# Designing a minibinder against a lactococcin 972 family bacteriocin

The target is a bacterial protein, a lactococcin 972 family bacteriocin: MKKKFVSSCIASTILFGTLLGVTYKAEAATVHVAGGVWSHGIGKHYVWSYYSHNKRNHGSTAVGKYSSFSGVARPGVQSKASAPKAWGGNKTFYSLH

The starting binder is: GENISIPQENSPEMKKAFKKLYDLFIKHKLSGDSRKWSKKNRKEFERIEDEIVEIYKKAKAAQ

All structures and binding outcomes here are computational estimates, and none has been measured.

## The central loop and helix 2

The binder's Ser34 lies against target Ser67 and hydrogen-bonds to its backbone. With tryptophan in place of Ser34, would this be a poorer binder?

Prediction: Yes, a far poorer one, so the starting design remains the running best. No reliable pose emerges, perhaps because the indole is too bulky where the backbones meet.

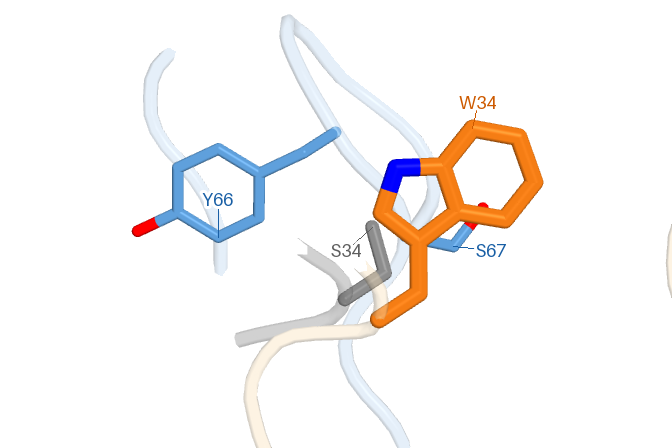
Tryptophan in place of Ser34 near target Tyr66 and Ser67, with the old side chain gray, the new one orange and target residues blue. Here and below, any dashes link polar atoms that lie close in one sampled model; the text follows the consensus of the predictions, so the two can differ.

The binder's Pro7 grazes target Tyr94, while Glu49, in helix 2, touches target Val63 and forms a salt bridge with Lys91. What verdict would you give glycine in place of Pro7 with phenylalanine in place of Glu49?

Prediction: Unfavourable; binding goes down, and both are dropped. Gly7 brushes target Trp38 and Tyr94, and Phe49 meets Val63, Lys91 and Phe93. A floppier loop or an oversized ring could be responsible.

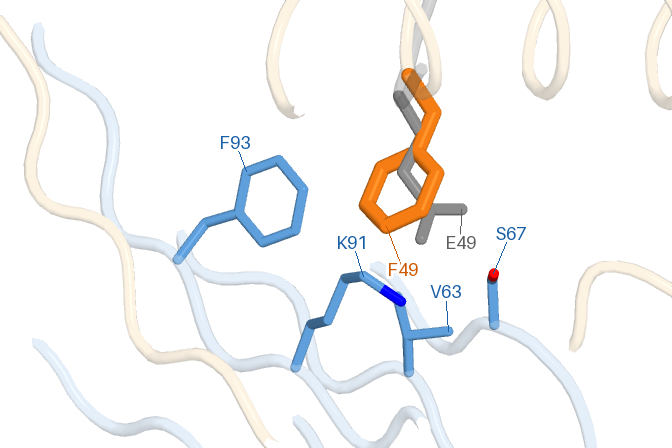
Phenylalanine in place of Glu49, with target Val63, Ser67, Lys91 and Phe93.

## The N-terminal loop and the helices

In the binder's N-terminal loop, Ile4 pairs backbone to backbone with target Thr92. Does methionine in place of Ile4 favour or disfavour binding?

Prediction: It favours binding, and Met4 enters the running best. Its backbone bonds to target Asn90 as well as Thr92, and binder Pro7 settles against target Tyr94. An unbranched side chain may help the loop lie along the target's strand.

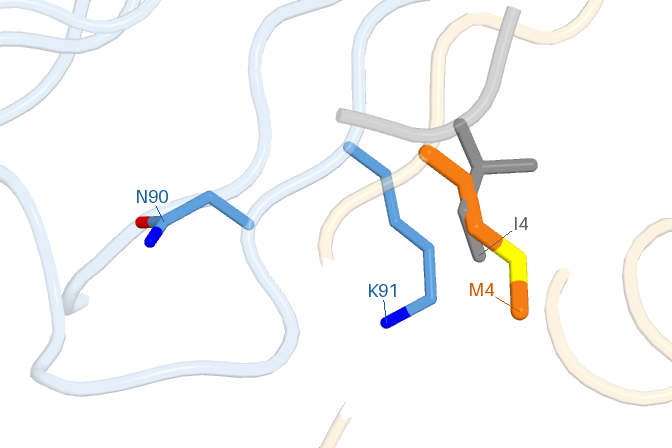
Methionine in place of Ile4, with target Asn90 and Lys91.

Phe18, in the binder's helix 1, rests on target Phe93; Tyr56, in helix 2, makes no lasting target contact. What is your call on isoleucine in place of Phe18 with tryptophan in place of Tyr56: keep, cut or indifferent?

Prediction: Cut; binding worsens greatly. Ile18 touches target Ser95 instead, Trp56 finds no steady partner, and binder Ser5 leaves target Trp38. These changes do not readily explain so large a loss.

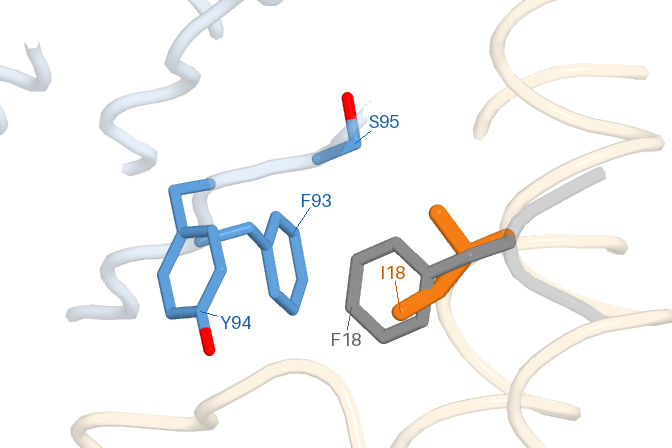
Isoleucine in place of Phe18, with target Phe93, Tyr94 and Ser95.

Also in helix 1, Leu21 skims target Phe93 and Tyr22 leans on target His97. Suppose we have arginine in place of Leu21 and glutamate in place of Tyr22. Would binding be poorer?

Prediction: Yes, poorer, so neither stays. Arg21 hydrogen-bonds to target Thr61 and Glu22 to target His97, while binder Glu49 loses its salt bridge. Stripping water from two new charges may cost more than their bonds repay.

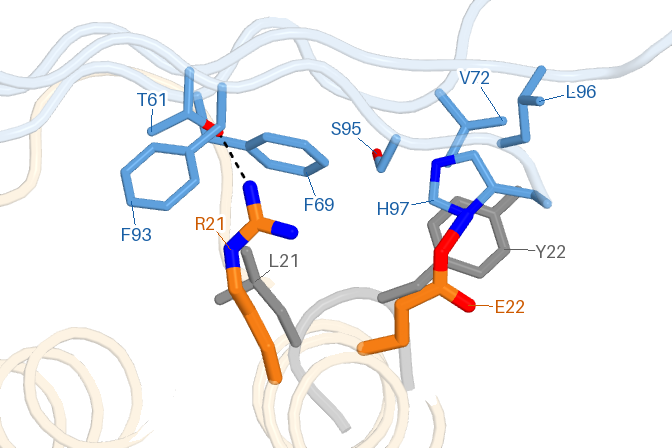
Arginine in place of Leu21 and glutamate in place of Tyr22, with target residues including Thr61, Phe93 and His97.

The binder's loop residue Ser31 lightly touches target Phe69 and Gly71, and Glu49 still meets target Val63 and Lys91. What is your verdict on lysine in place of Ser31 with valine in place of Glu49?

Prediction: Favourable; binding goes up, and both join the running best. Lys31 rests against target Gly71, and Val49 against target Lys91 and Phe93. The salt bridge appears dispensable. Compact nonpolar packing may replace it, though either substitution could supply the gain.

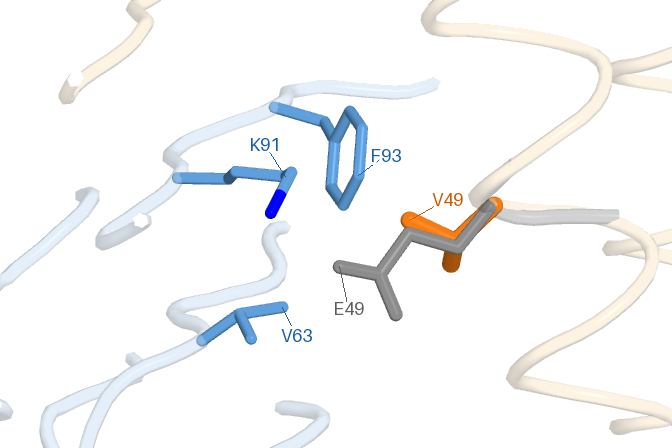
Valine in place of Glu49, with target Val63, Lys91 and Phe93.

In helix 1, Phe18 now contacts target Phe93 and Ser95, and Phe25 contacts target Phe69. Does serine in place of Phe18, with isoleucine in place of Phe25, favour or disfavour binding?

Prediction: It does neither, and the running best stands. Ser18 has no stable target contact, while Ile25 still reaches Phe69. Apparently neither ring is essential.

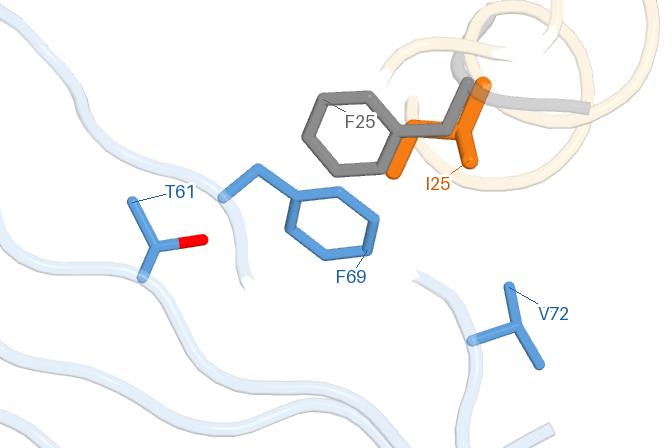
Isoleucine in place of Phe25, with target Thr61, Phe69 and Val72.

Binder Phe25 therefore still sits on target Phe69, and Ser34 bonds to target Ser67. Would you keep, cut or be indifferent to tyrosine in place of Phe25 with threonine in place of Ser34?

Prediction: Indifferent; binding is about flat, and neither is adopted. Tyr25 moves to target Gly71 and Val72. Thr34 preserves serine's bonds, plausibly because it too is small and carries a hydroxyl.

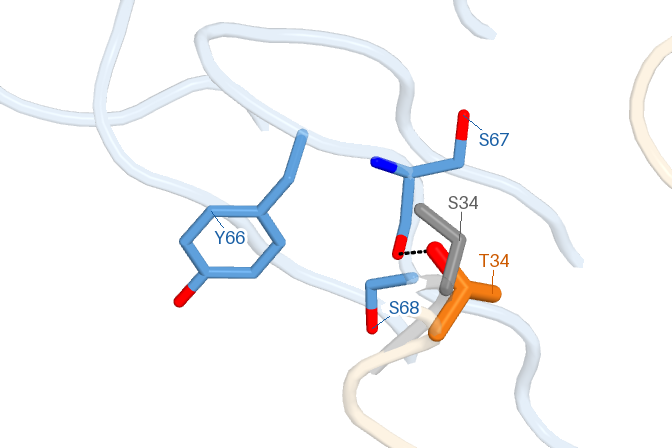
Threonine in place of Ser34, with target Tyr66, Ser67 and Ser68.

## Along the target strand from Lys91 to Leu96

The binder's loop residue Gln8 lies against target Tyr94, bonds to it through its own backbone, and also hydrogen-bonds to the backbone of target Leu96. Would phenylalanine in place of Gln8 make a poorer binder?

Prediction: Yes, a poorer one, so Gln8 stays. Phe8 retains the Tyr94 contacts and touches Leu96 without bonding to it. Nonpolar contact seems an inadequate replacement for the amide's hydrogen bond.

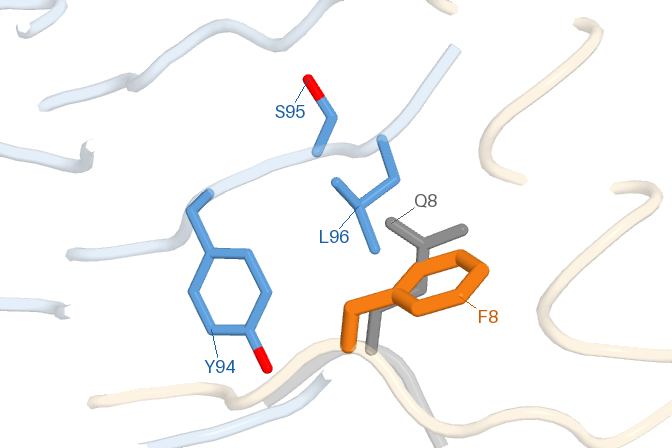
Phenylalanine in place of Gln8, with target Tyr94, Ser95 and Leu96.

Nearby, binder Ile6 shares a backbone hydrogen bond with target Thr92, and Pro7 rests on target Trp38. How would you judge proline in place of Ile6 with glutamate in place of Pro7?

Prediction: Favourable; binding rises, and this design becomes the running best. Pro6 gives up the Thr92 bond and meets target Phe93, Glu7 lies against Trp38 and Tyr94, and binder Ser5 bonds to Thr92. Moving the rigid proline may shape the loop better, but the two contributions cannot be separated.

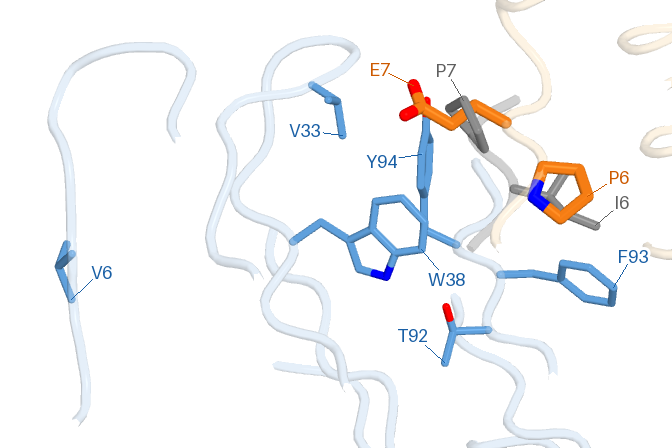
Proline in place of Ile6 and glutamate in place of Pro7, with target residues including Trp38, Thr92, Phe93 and Tyr94.

The binder's Met4 pairs with the backbone of target Asn90 and Thr92, and Pro6 touches target Phe93. Does isoleucine in place of both Met4 and Pro6 help or hinder binding?

Prediction: It hinders binding, and the design is set aside. Ile4 keeps both backbone bonds, so these do not require methionine, and Ile6 regains its Thr92 bond. However, binder Ser5 loses target Trp38 and Glu7 loses target Tyr94, suggesting that the loop's fit matters beyond its hydrogen bonds.

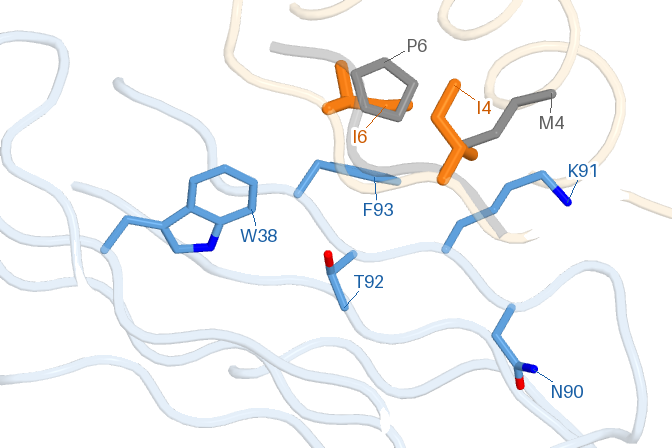
Isoleucine in place of Met4 and Pro6, with target Trp38 and Asn90 through Phe93.

Binder Phe18 leans on target Phe93, and Val53, in helix 2, on target Lys91. What is your call on methionine in place of Phe18 with tryptophan in place of Val53?

Prediction: Cut; binding worsens sharply. Met18 only grazes target Phe93 and Tyr94. Trp53 stays on Lys91, but the binder shifts and its N-terminus loses bonds to target Gly89 and Asn90. Since a design with Ser18 is tolerated, tryptophan's bulk is the likelier cause.

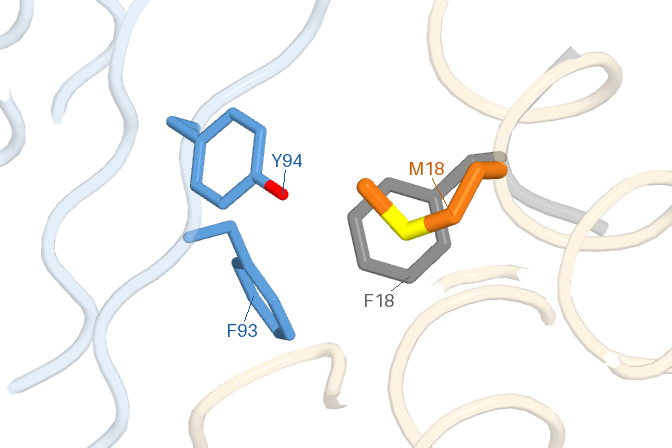
Methionine in place of Phe18, with target Phe93 and Tyr94.

Binder Gln8 still touches target Tyr94 and bonds to the Leu96 backbone. Suppose glutamate stands in place of Gln8. Would binding suffer?

Prediction: Yes, severely, and glutamine is retained. Glu8 holds no steady contact, the pose changes, and N-terminal contacts with target Ile42 and Gly89 disappear. Glutamate has glutamine's shape but cannot donate a hydrogen bond to a backbone carbonyl, which probably matters here.

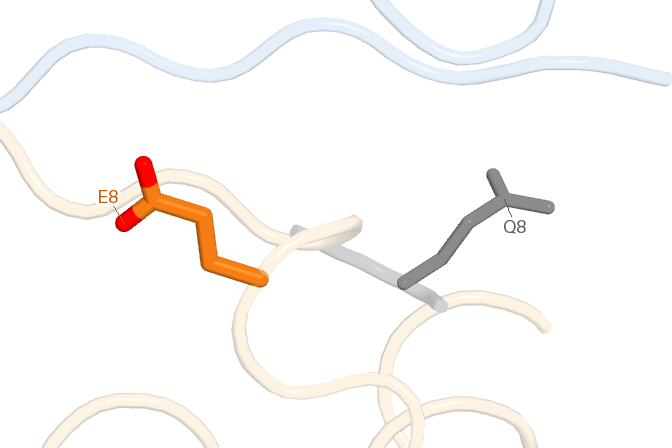
Glutamate in place of Gln8, with the old binder laid onto the new pose and no target residue near enough to draw.

The binder's loop residue Glu2 brushes target Gly89 and Asn90, while Val49 sits against target Lys91 and Phe93. What verdict suits tyrosine in place of Glu2 with tryptophan in place of Val49?

Prediction: Strongly unfavourable; binding falls, and both are discarded. The binder repositions, with Tyr2 on target Phe93, Trp49 on Phe93 and Ser95, and bonds to Gly89 lost. As with phenylalanine, position 49 may lack room for a ring, although Tyr2 could also contribute.

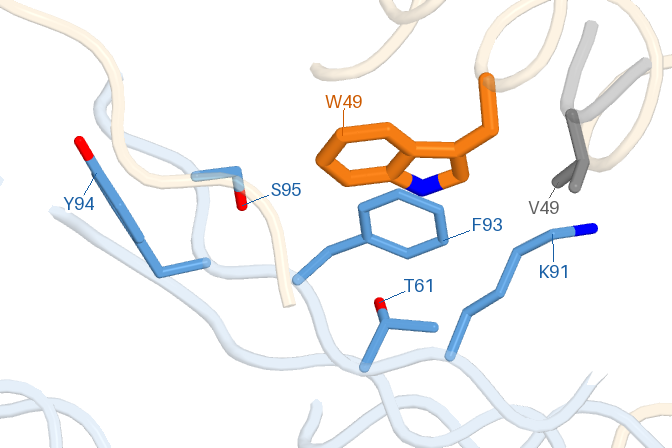
Tryptophan in place of Val49, with target residues including Lys91, Phe93 and Ser95.

## The loops facing target Tyr66 and Tyr94

Binder Asp33 touches target Tyr66, beside the bonds between binder Ser34 and target Ser67. Does glutamate in place of Asp33, with asparagine in place of Ser34, favour or disfavour binding?

Prediction: Neither, so the running best is unchanged. Asn34 maintains the Ser67 bonds, and Glu33 adds a hydrogen bond to Tyr66. Competition from water may leave that bond worth little.

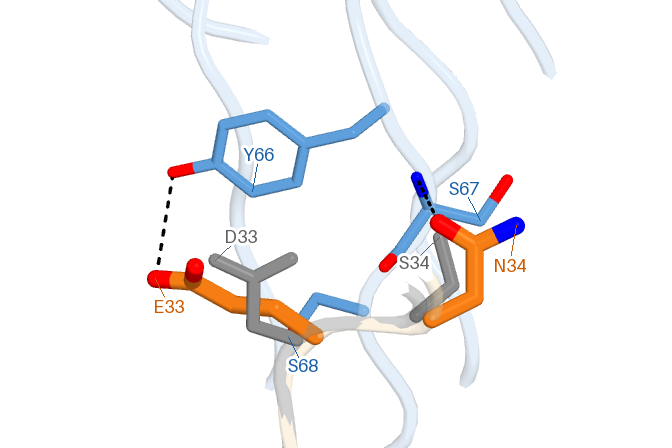
Glutamate in place of Asp33 and asparagine in place of Ser34, with target Tyr66, Ser67 and Ser68.

In the binder's loops, Glu9 skims target Ala34 and Tyr94, and Arg35 lies on target Tyr66. Is leucine in place of both Glu9 and Arg35 a keep, a cut or a matter of indifference?

Prediction: A cut; binding is far worse. Leu35 keeps Tyr66 and Leu9 finds no lasting partner, while binder Glu7 loses target Trp38 and Tyr94 and binder Leu21 loses target Phe93. The charged residues may help position their loops, but which matters more is unresolved.

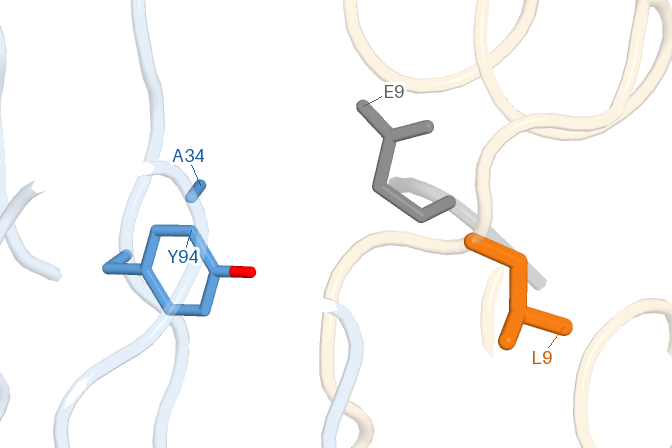
Leucine in place of Glu9, with target Ala34 and Tyr94.

## The whole interface

The best design overall carries Met4, Pro6, Glu7, Lys31 and Val49, and is predicted to bind far better than the start, with a confidently modelled interface: GENMSPEQENSPEMKKAFKKLYDLFIKHKLKGDSRKWSKKNRKEFERIVDEIVEIYKKAKAAQ

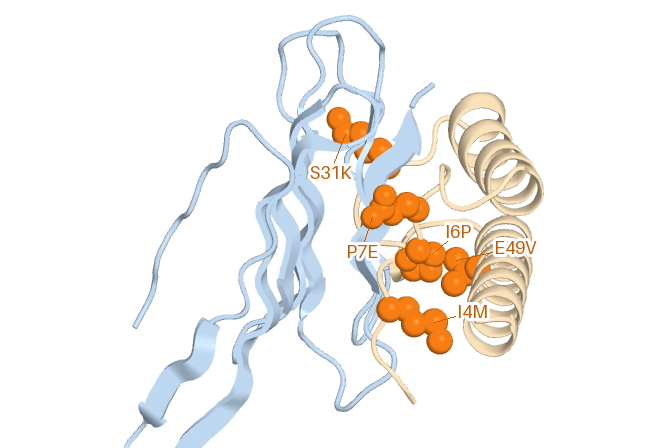
The final complex, with the target pale blue, the binder pale orange and side chains that differ from the start as orange spheres.

What does this target want? The predictions favour two binder loops that pair with its backbone: positions 1 to 4 with target Gly89, Asn90 and Thr92, and positions 32 and 34 with target Phe69 and Ser67. They prefer methionine at binder position 4, proline and glutamate together at 6 and 7, glutamine's amide at 8, and a small polar residue at 34.

Nonpolar binder side chains cover target Phe69 (from positions 25 and 37) and Phe93 (from 6, 18, 21 and 49), with some latitude at 18 and 25. Beside target Lys91, the predictions favour compact valines at 49 and 53, the former introduced together with Lys31.

They disfavour tryptophan at 34 and phenylalanine or glutamate at 8. Judging only from paired substitutions, they also discourage large aromatics at 49 and 53, charges at 21 and 22, and leucines at 9 and 35.